The target is an 8-oxo-dGTP diphosphatase from Coriobacteriales. The binder meets it at a site formed by helices and a connecting loop, where leucine and methionine side chains lie among charged residues.

Target sequence: MGTQDGKTVVRVAAAVIWRDDRVYAAQRGYGDMKDGWEFPGGKVEKGEAPEQALRREVREELGCELGGVFYLDTVEHDYDDFHLSMDVFACTPAAGETPRSNEHEAERWLARDELLDVEWLPADLDVVMSLGMSWDEVFTEGRL

Starting minibinder, 75 residues: MTEAERRALERFARRLQRVRHSPEALKATMADLFELGGEKPHLYPHIAVLLEEGAALVKAAHAERRRMRAMGLIR

Predicted starting complex, target first:
């Protein structure tokens, strides 16, 4: 666990899971950011590649194996007590798989025009805005 | 940002206010804003502000509709 400018750096991998022209979002049920909406994911462990962390976290939290996975971007965000470095991946459920959260307060599949119907955590909102503006390039032009 | 682009953003801002009571029309406006951002990425910061305003208006429009139904003013 590194530091940056006196803050702990938290490395996270986040899954933008796409199916039927919708993305999966989940509402945190606990912790400092309780009730905020996020793309599922979690901390990258020491010695673990970000994609390995992504697949592990989605399996653990959602009971779901991923098929296609494509790196989109890394989002950096300064919170008061730590710096977040979030690797964001576009992905699909593996054939026959359906994400179903075992730890979130709520979950929702959002169409492009529903992306802002929920209150996203700050770092995730940056991702959401970018996805909404690049939707076809990310999801419908053959990458996944 | 060009002057034509500034005027277009101002038209979107006015459109959001004009349709502020209709979640459906607000979302159509926001869809057009997303499309503009895809066409003109340099406008992203300005479009993001308008999209956040639109989302707040959608929430307010739904809340107003719920209050009016609770008071028997609409079906």
């Amino acid at each position: 666990m590194g530091t940056q400018d006196g803050k702990t750096v938290v490395r996270v991998a986040a899954a933008v899971i796409w199916r039927d022209d919708r993305v999966y979002a989940a509402q945190r049920g606990y912790g400092d950011m309780k009730d905020g909406w996020e793309f599922p994911g979690g901390k990258v462990e020491k010695g673990e590649a970000p994609e390995q962390a992504l697949r592990r976290e989605v399996r653990e939290e959602l009971g779901c194996e991923l098929g296609g996975v494509f790196y989109l971007d890394t989002v950096e965000h300064d919170y008061d007590d730590f710096h977040l470095s979030m690797d964001v991946f576009a992905c699909t459920p593996a054939a026959g798989e359906t994400p179903r959260s075992n730890e979130h307060e709520a979950e929702r599949w959002l169409a492009r025009d529903e992306l802002l119907d929920v209150e996203w955590l700050p770092a995730d909102l940056d991702v959401v805005m970018s996805l909404g503006m690049s939707w076809d390039e990310v999801f419908t032009e053959g990458r996944l | 940002m060009t002057e034509a682009e500034r005027r277009a953003l101002e038209r979107f801002a006015r459109r959001l206010q004009r349709v502020r009571h209709s979640p459906e029309a607000l979302k159509a406006t926001m869809a057009d804003l997303f499309e503009l951002g895809g066409e003109k990425p340099h406008l992203y910061p300005h479009i993001a502000v308008l999209l956040e305003e639109g989302a707040a208006l959608v929430k307010a429009a739904h809340a107003e509709r719920r209050r009016m139904r609770a008071m028997g003013l609409i079906r």

Every structure here is predicted and every binding outcome is inferred from those predictions; nothing is measured.

At the start, binder helix 2 places M30 and F34 against target L116, with F34 also reaching G132 and M133. From helix 3, Y44 and I47 rest on target M133, while L51, E52 and A55 together cover L116 and M129. Salt bridges join binder K27, E35 and K59 to target D117, R112 and E119, respectively. Each design is made from and compared with the template, the best sequence so far.

The first design makes the replacements F to I at position 34 and E to Q at position 52, and predicted affinity falls. No reliable bound structure emerges. Isoleucine may cover the target's hydrophobic patch less well than the ring does, although the change beside target M129 could also matter.

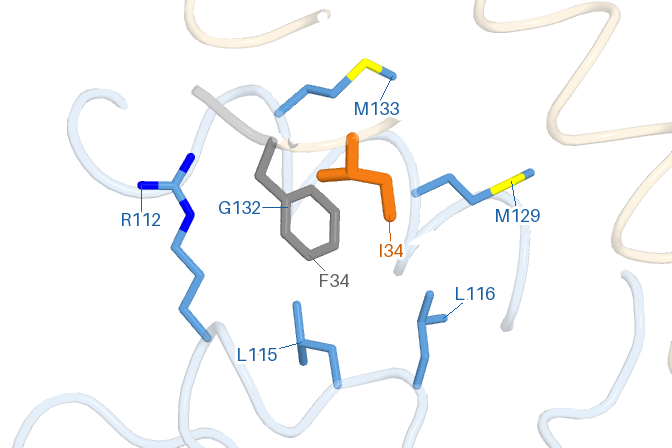
F to I at position 34, with the old side chain gray, the new one orange and target residues, including L116, G132 and M133, blue. In every panel, a dashed line is a polar contact in that particular model; the text counts only contacts that most of the models share.

The next design combines K to H at position 27, F to W at 34, G to M at 38 and L to Y at 51. It is expected to be a weaker binder. Its placement is uncertain, but histidine is a poorer partner for target D117, and the bulkier residues may crowd L116 and M133.

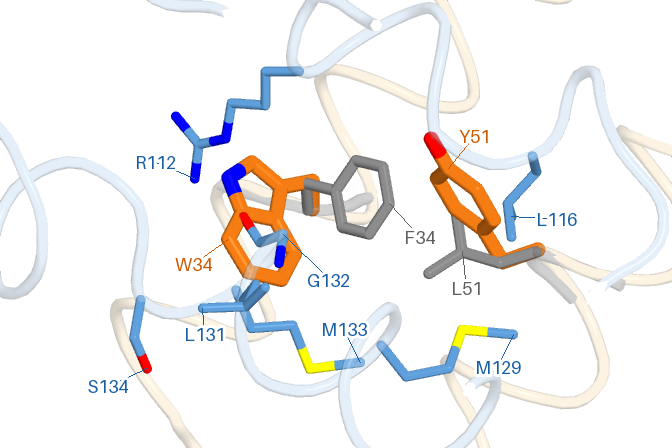
F to W at 34 and L to Y at 51, overlaid on the template pose near target L116, M129 and M133.

With V to L at position 58 and H to R at 62, predicted affinity rises sharply. Neither old residue holds a lasting contact, nor does L58. R62, however, hydrogen bonds to the backbone of target L116 and lies against E119, so its long reach probably explains the gain. Elsewhere, binder R66 pairs with target E119 and binder K27 meets L116, while binder E52 eases off M129. This design becomes the template.

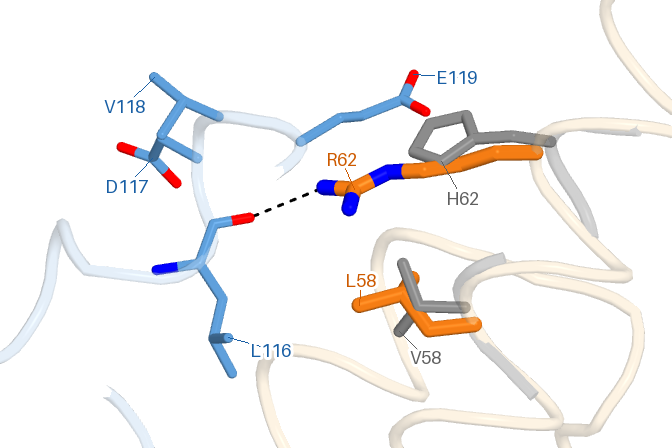
H to R at 62 and V to L at 58, with target L116 and E119 and the old binder overlaid on the new pose.

Changing M to Y at position 30, L to V at 51, E to W at 52 and R to N at 66 is strongly disfavored by the calculation. The complex cannot be modelled reliably. The replacements disturb residues that cover target L116, M129 and M133 and remove a charge facing E119, so blame cannot be assigned.

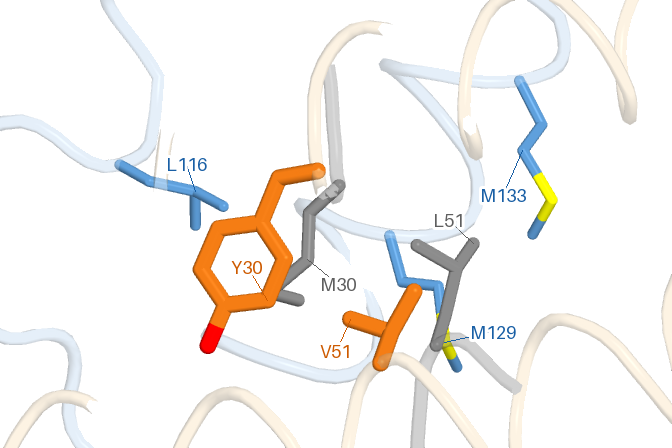
M to Y at 30 and L to V at 51, beside target L116, M129 and M133.

F to N at position 34 with Y to T at 44 is expected to hurt greatly. In the template, F34 lies across target L116, M129, G132 and M133, and Y44 touches M133. Small polar side chains plausibly suit this greasy surface poorly, and no clear binding mode is found.

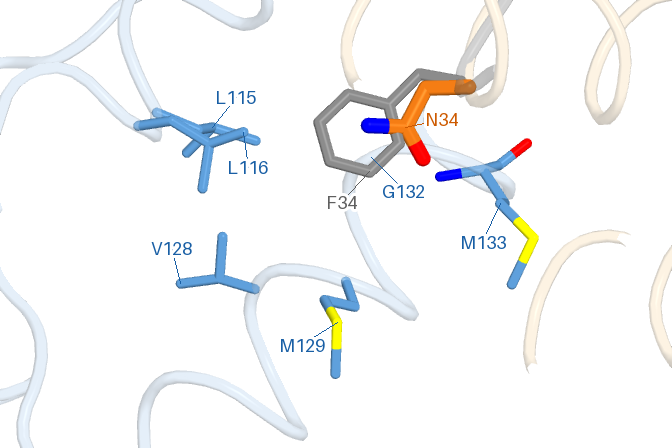
F to N at 34, overlaid on the template pose near target L116, M129 and M133.

Another design carries K to F at position 27, F to L at 34, L to Y at 51 and R to Y at 66. Predicted affinity decreases steeply. There is no dependable structure, but the sequence gives up charges that pair with target D117 and E119 while reshaping the hydrophobic center.

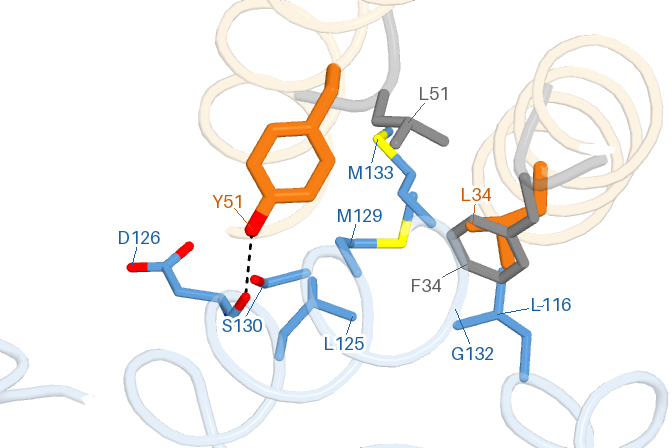
F to L at 34 and L to Y at 51, near target L116, M129 and M133.

Pairing F to I at position 34 with R to Y at 62 is expected to give a much weaker binder. The pose is unresolved. Likely costs are the ring's packing and the arginine's hydrogen bond to target L116.

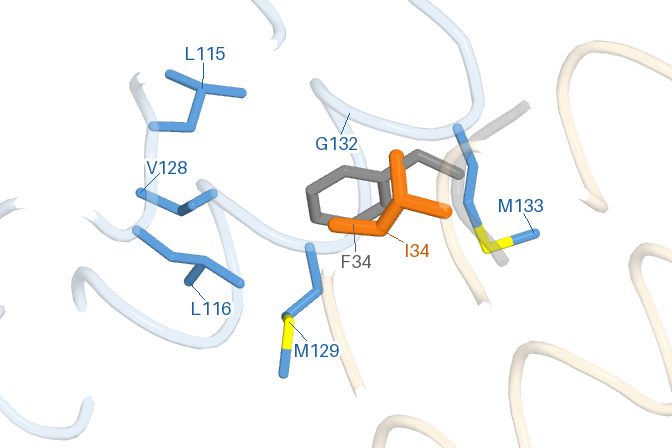
F to I at 34, among target L116, M129, G132 and M133.

After G to M at position 38 and A to F at 55, predicted affinity falls a long way. The original small residues sit close to target M133 and L125, respectively. There may be no room for larger ones, though no trustworthy pose is available to confirm it.

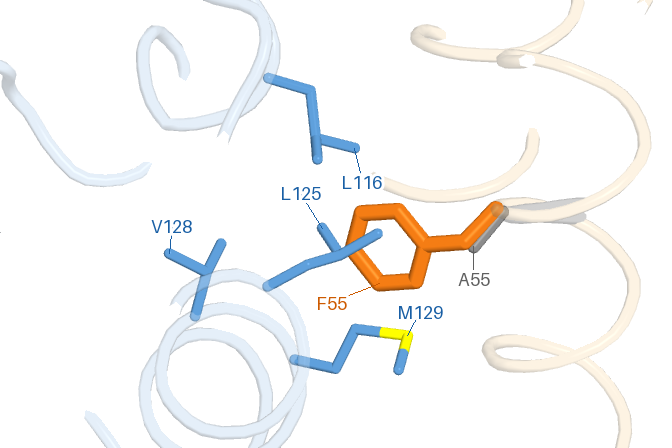
A to F at 55, overlaid on the template pose near target L125 and M129.

Y to V at position 44 with R to H at 66 leaves predicted affinity about the same, and the template is kept. Valine still touches target M133, while histidine loses the salt bridge to E119. Neither the tyrosine ring nor that bridge seems essential.

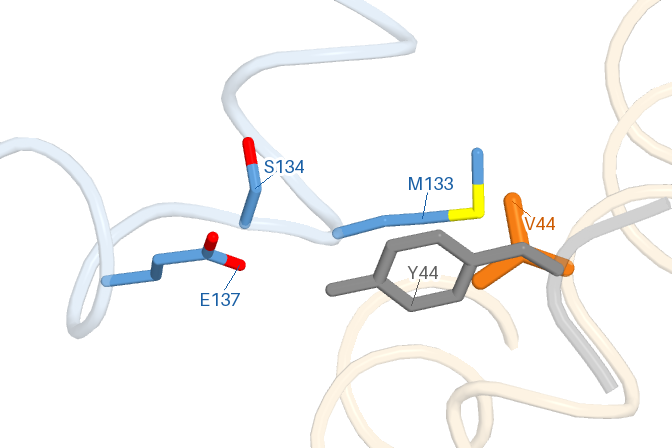
Y to V at 44, beside target M133, S134 and E137.

The calculation heavily disfavors K to Y at position 27 with E to W at 52. Tyrosine cannot keep the salt bridge to target D117, and tryptophan adds bulk where glutamate only grazes M129. Either could explain why the binder finds no settled position.

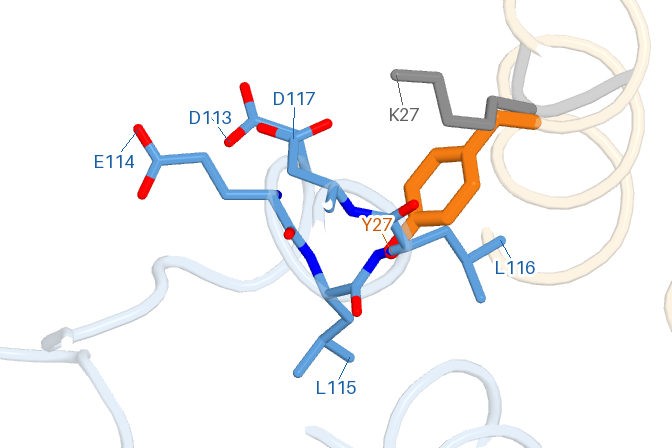
K to Y at 27, overlaid on the template pose near target L116 and D117.

With F to Y at position 34 and R to Q at 62, predicted affinity decreases greatly. The bound geometry is uncertain. A hydroxyl may be unwelcome in the hydrophobic patch, and glutamine may be too short to reach the backbone of target L116.

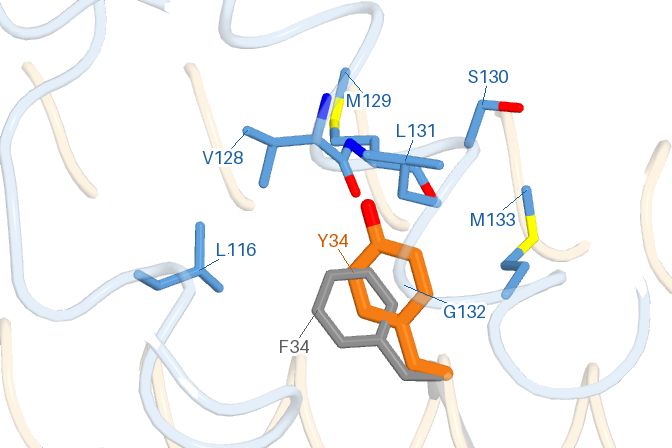
F to Y at 34, overlaid on the template pose near target L116, M129 and G132.

A design with Y to R at position 44, I to M at 47, A to F at 48 and E to G at 52 is expected to be a much stronger binder. R44 keeps the contact with target M133, adds S134 and forms a salt bridge with E137: arginine offers both a greasy stem and a charged tip. F48 spreads over target D126, M129 and M133, where alanine made no lasting contact. Positions 47 and 52 keep similar contacts, and binder R62 moves off target E119. All four replacements enter the template.

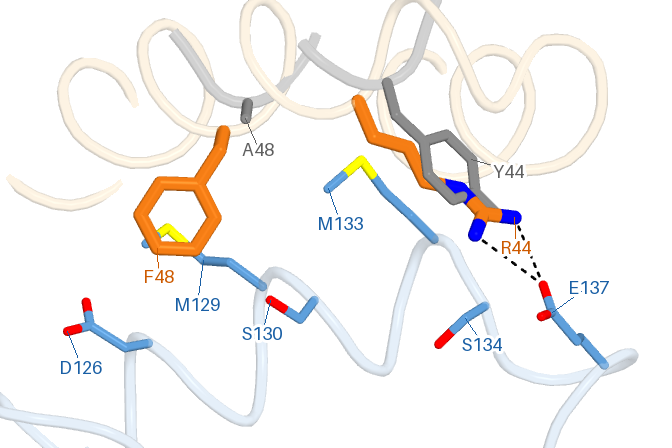
Y to R at 44 and A to F at 48, with target D126, M129, M133 and E137.

R to L at position 44 with R to W at 62 is expected to hurt badly. Leucine retains only target M133. Tryptophan lies against target V118, E119, W120 and L125 but loses the hydrogen bond to L116, and binder F48 slips off D126 and M129. The added packing apparently cannot repay these losses.

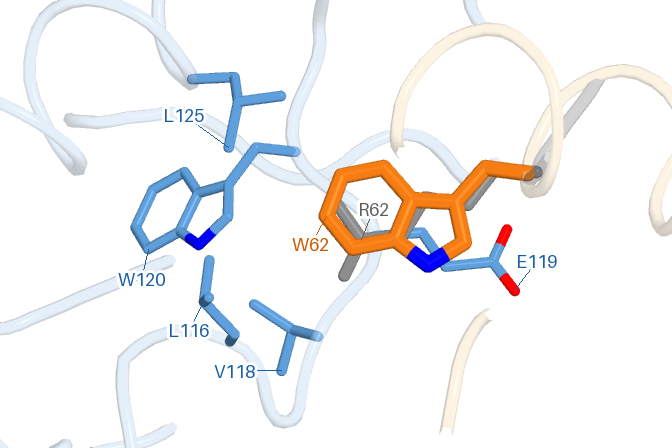
R to W at 62, near target V118, E119 and W120, with the old binder overlaid on the new pose.

Predicted affinity falls sharply with K to R at position 27 and G to W at 38. R27 keeps the lysine's contacts, and binder E35 gains a salt bridge to target R112. In this template, however, G38 makes a backbone-to-backbone hydrogen bond with target M133, which W38 trades for contact with D136. Losing that close approach is the likelier cause.

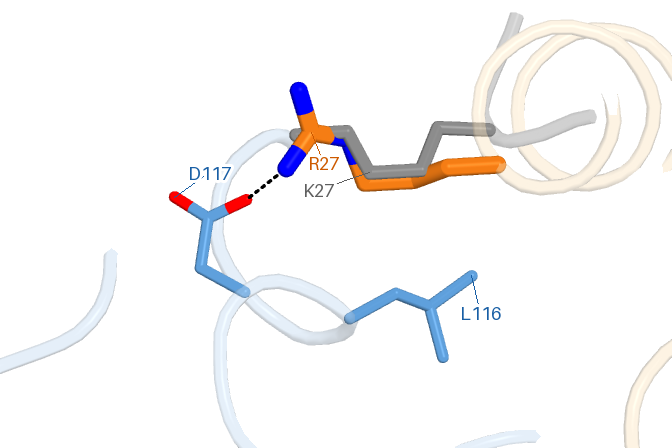
K to R at 27, beside target L116 and D117.

Combining E to A at position 39, M to I at 47, F to A at 48 and G to E at 52 leaves predicted affinity essentially unchanged, so the template stays. A48 merely brushes target M133, and position 39 has no lasting contact either way. Since R44 remains while its companions revert, it probably supplies much of the earlier gain.

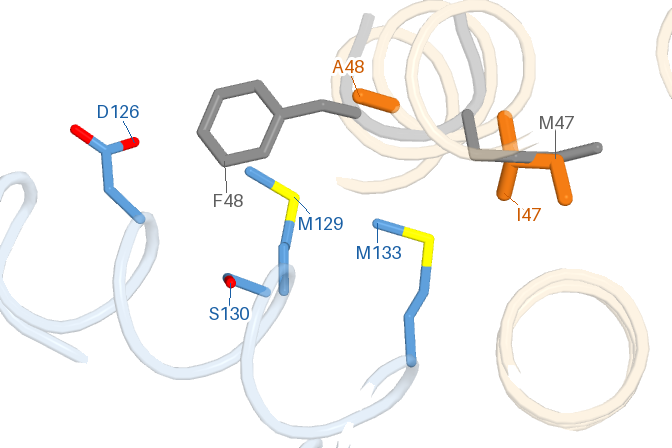
F to A at 48 and M to I at 47, near target D126, M129 and M133.

R to L at position 44 with L to M at 51 is strongly disfavored by the calculation. M51 preserves the contacts with target M129 and M133, whereas L44 loses S134 and the E137 salt bridge. This again points to the arginine, and new contacts from binder F34 do not appear to compensate.

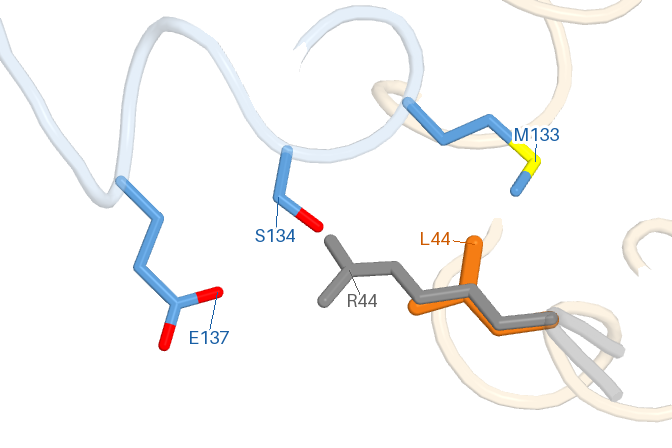
R to L at 44, beside target M133, S134 and E137.

With F to A at position 48, G to E at 52, A to K at 63 and R to K at 69, predicted affinity decreases. None of the new residues holds onto the target. The ring's packing disappears, and binder K27 leaves target L116. Because the same replacements at 48 and 52 were tolerated earlier, the contacts do not fully explain this result.

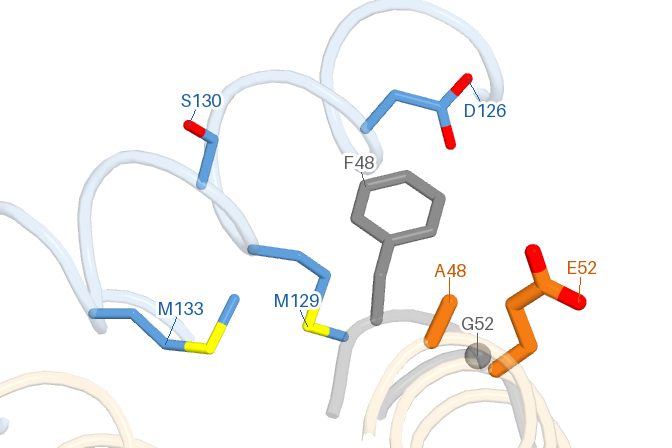
F to A at 48 and G to E at 52, near target D126, M129 and M133.

A to N at position 31 with M to I at 47 is favored by the calculation. Unlike alanine, N31 rests against target D113 and hydrogen bonds to its backbone, while I47 keeps the contact with M133. Binder F34 gains a backbone hydrogen bond to target R112, and binder R62 returns to E119. Asparagine is the likelier contributor, and both replacements join the template.

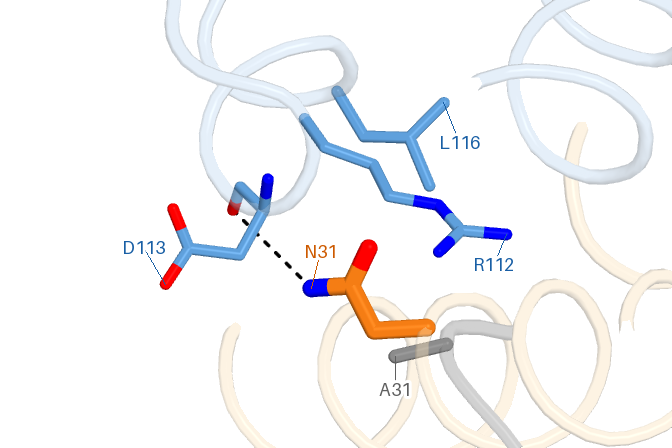
A to N at 31, beside target R112, D113 and L116.

Changing N to R at position 31, F to L at 34, E to D at 35 and R to F at 66 is expected to give a far weaker binder. R31 and D35 form salt bridges with target D117 and R112. Yet L34 no longer reaches target L116, binder G38 loses its hydrogen bond to M133, and positions 62 and 66 release E119. The new charge pairs seem unable to offset this.

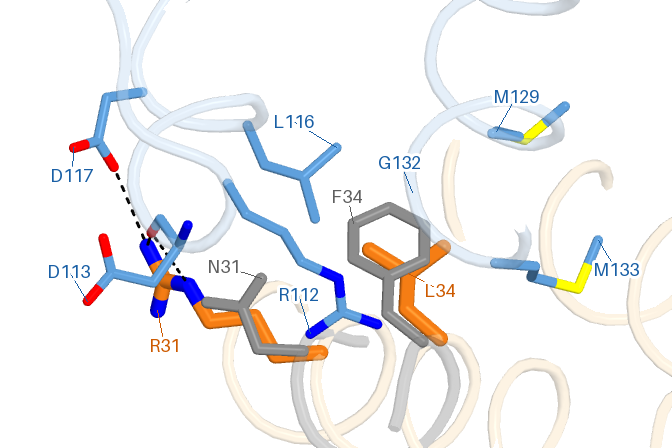
F to L at 34 and N to R at 31, with target D113, L116, D117 and M129.

The best design overall carries N31, R44, F48, G52, L58 and R62. Its interface is modelled with confidence, and its predicted affinity is far above that of the start.

Final sequence: MTEAERRALERFARRLQRVRHSPEALKATMNDLFELGGEKPHLRPHIFVLLGEGAALLKAARAERRRMRAMGLIR

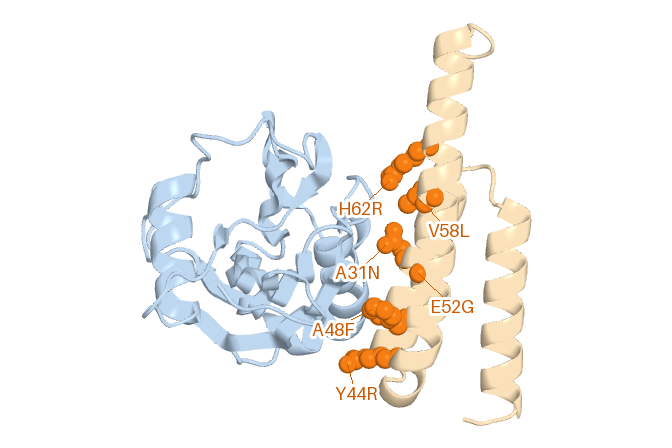
The final complex, with the target pale blue, the binder pale orange and side chains that differ from the start as orange spheres.

The predictions favor a closely fitted hydrophobic center, with binder M30, F34, I47 and L51 covering target L116, M129 and M133. Every design that replaces F34 fares worse, though always alongside other replacements. F48 extends this surface but appears less essential.

Around that center, they favor well-placed polar side chains: arginine at 44 for target E137, arginine at 62 for the L116 backbone, asparagine at 31 for the D113 backbone and lysine at 27 for D117. The salt bridge from binder R66 looks more dispensable. They argue against bulk at positions 38 and 55, tyrosine at 51, and exchanging the arginines at 44 or 62 for hydrophobic residues, even where that adds contact.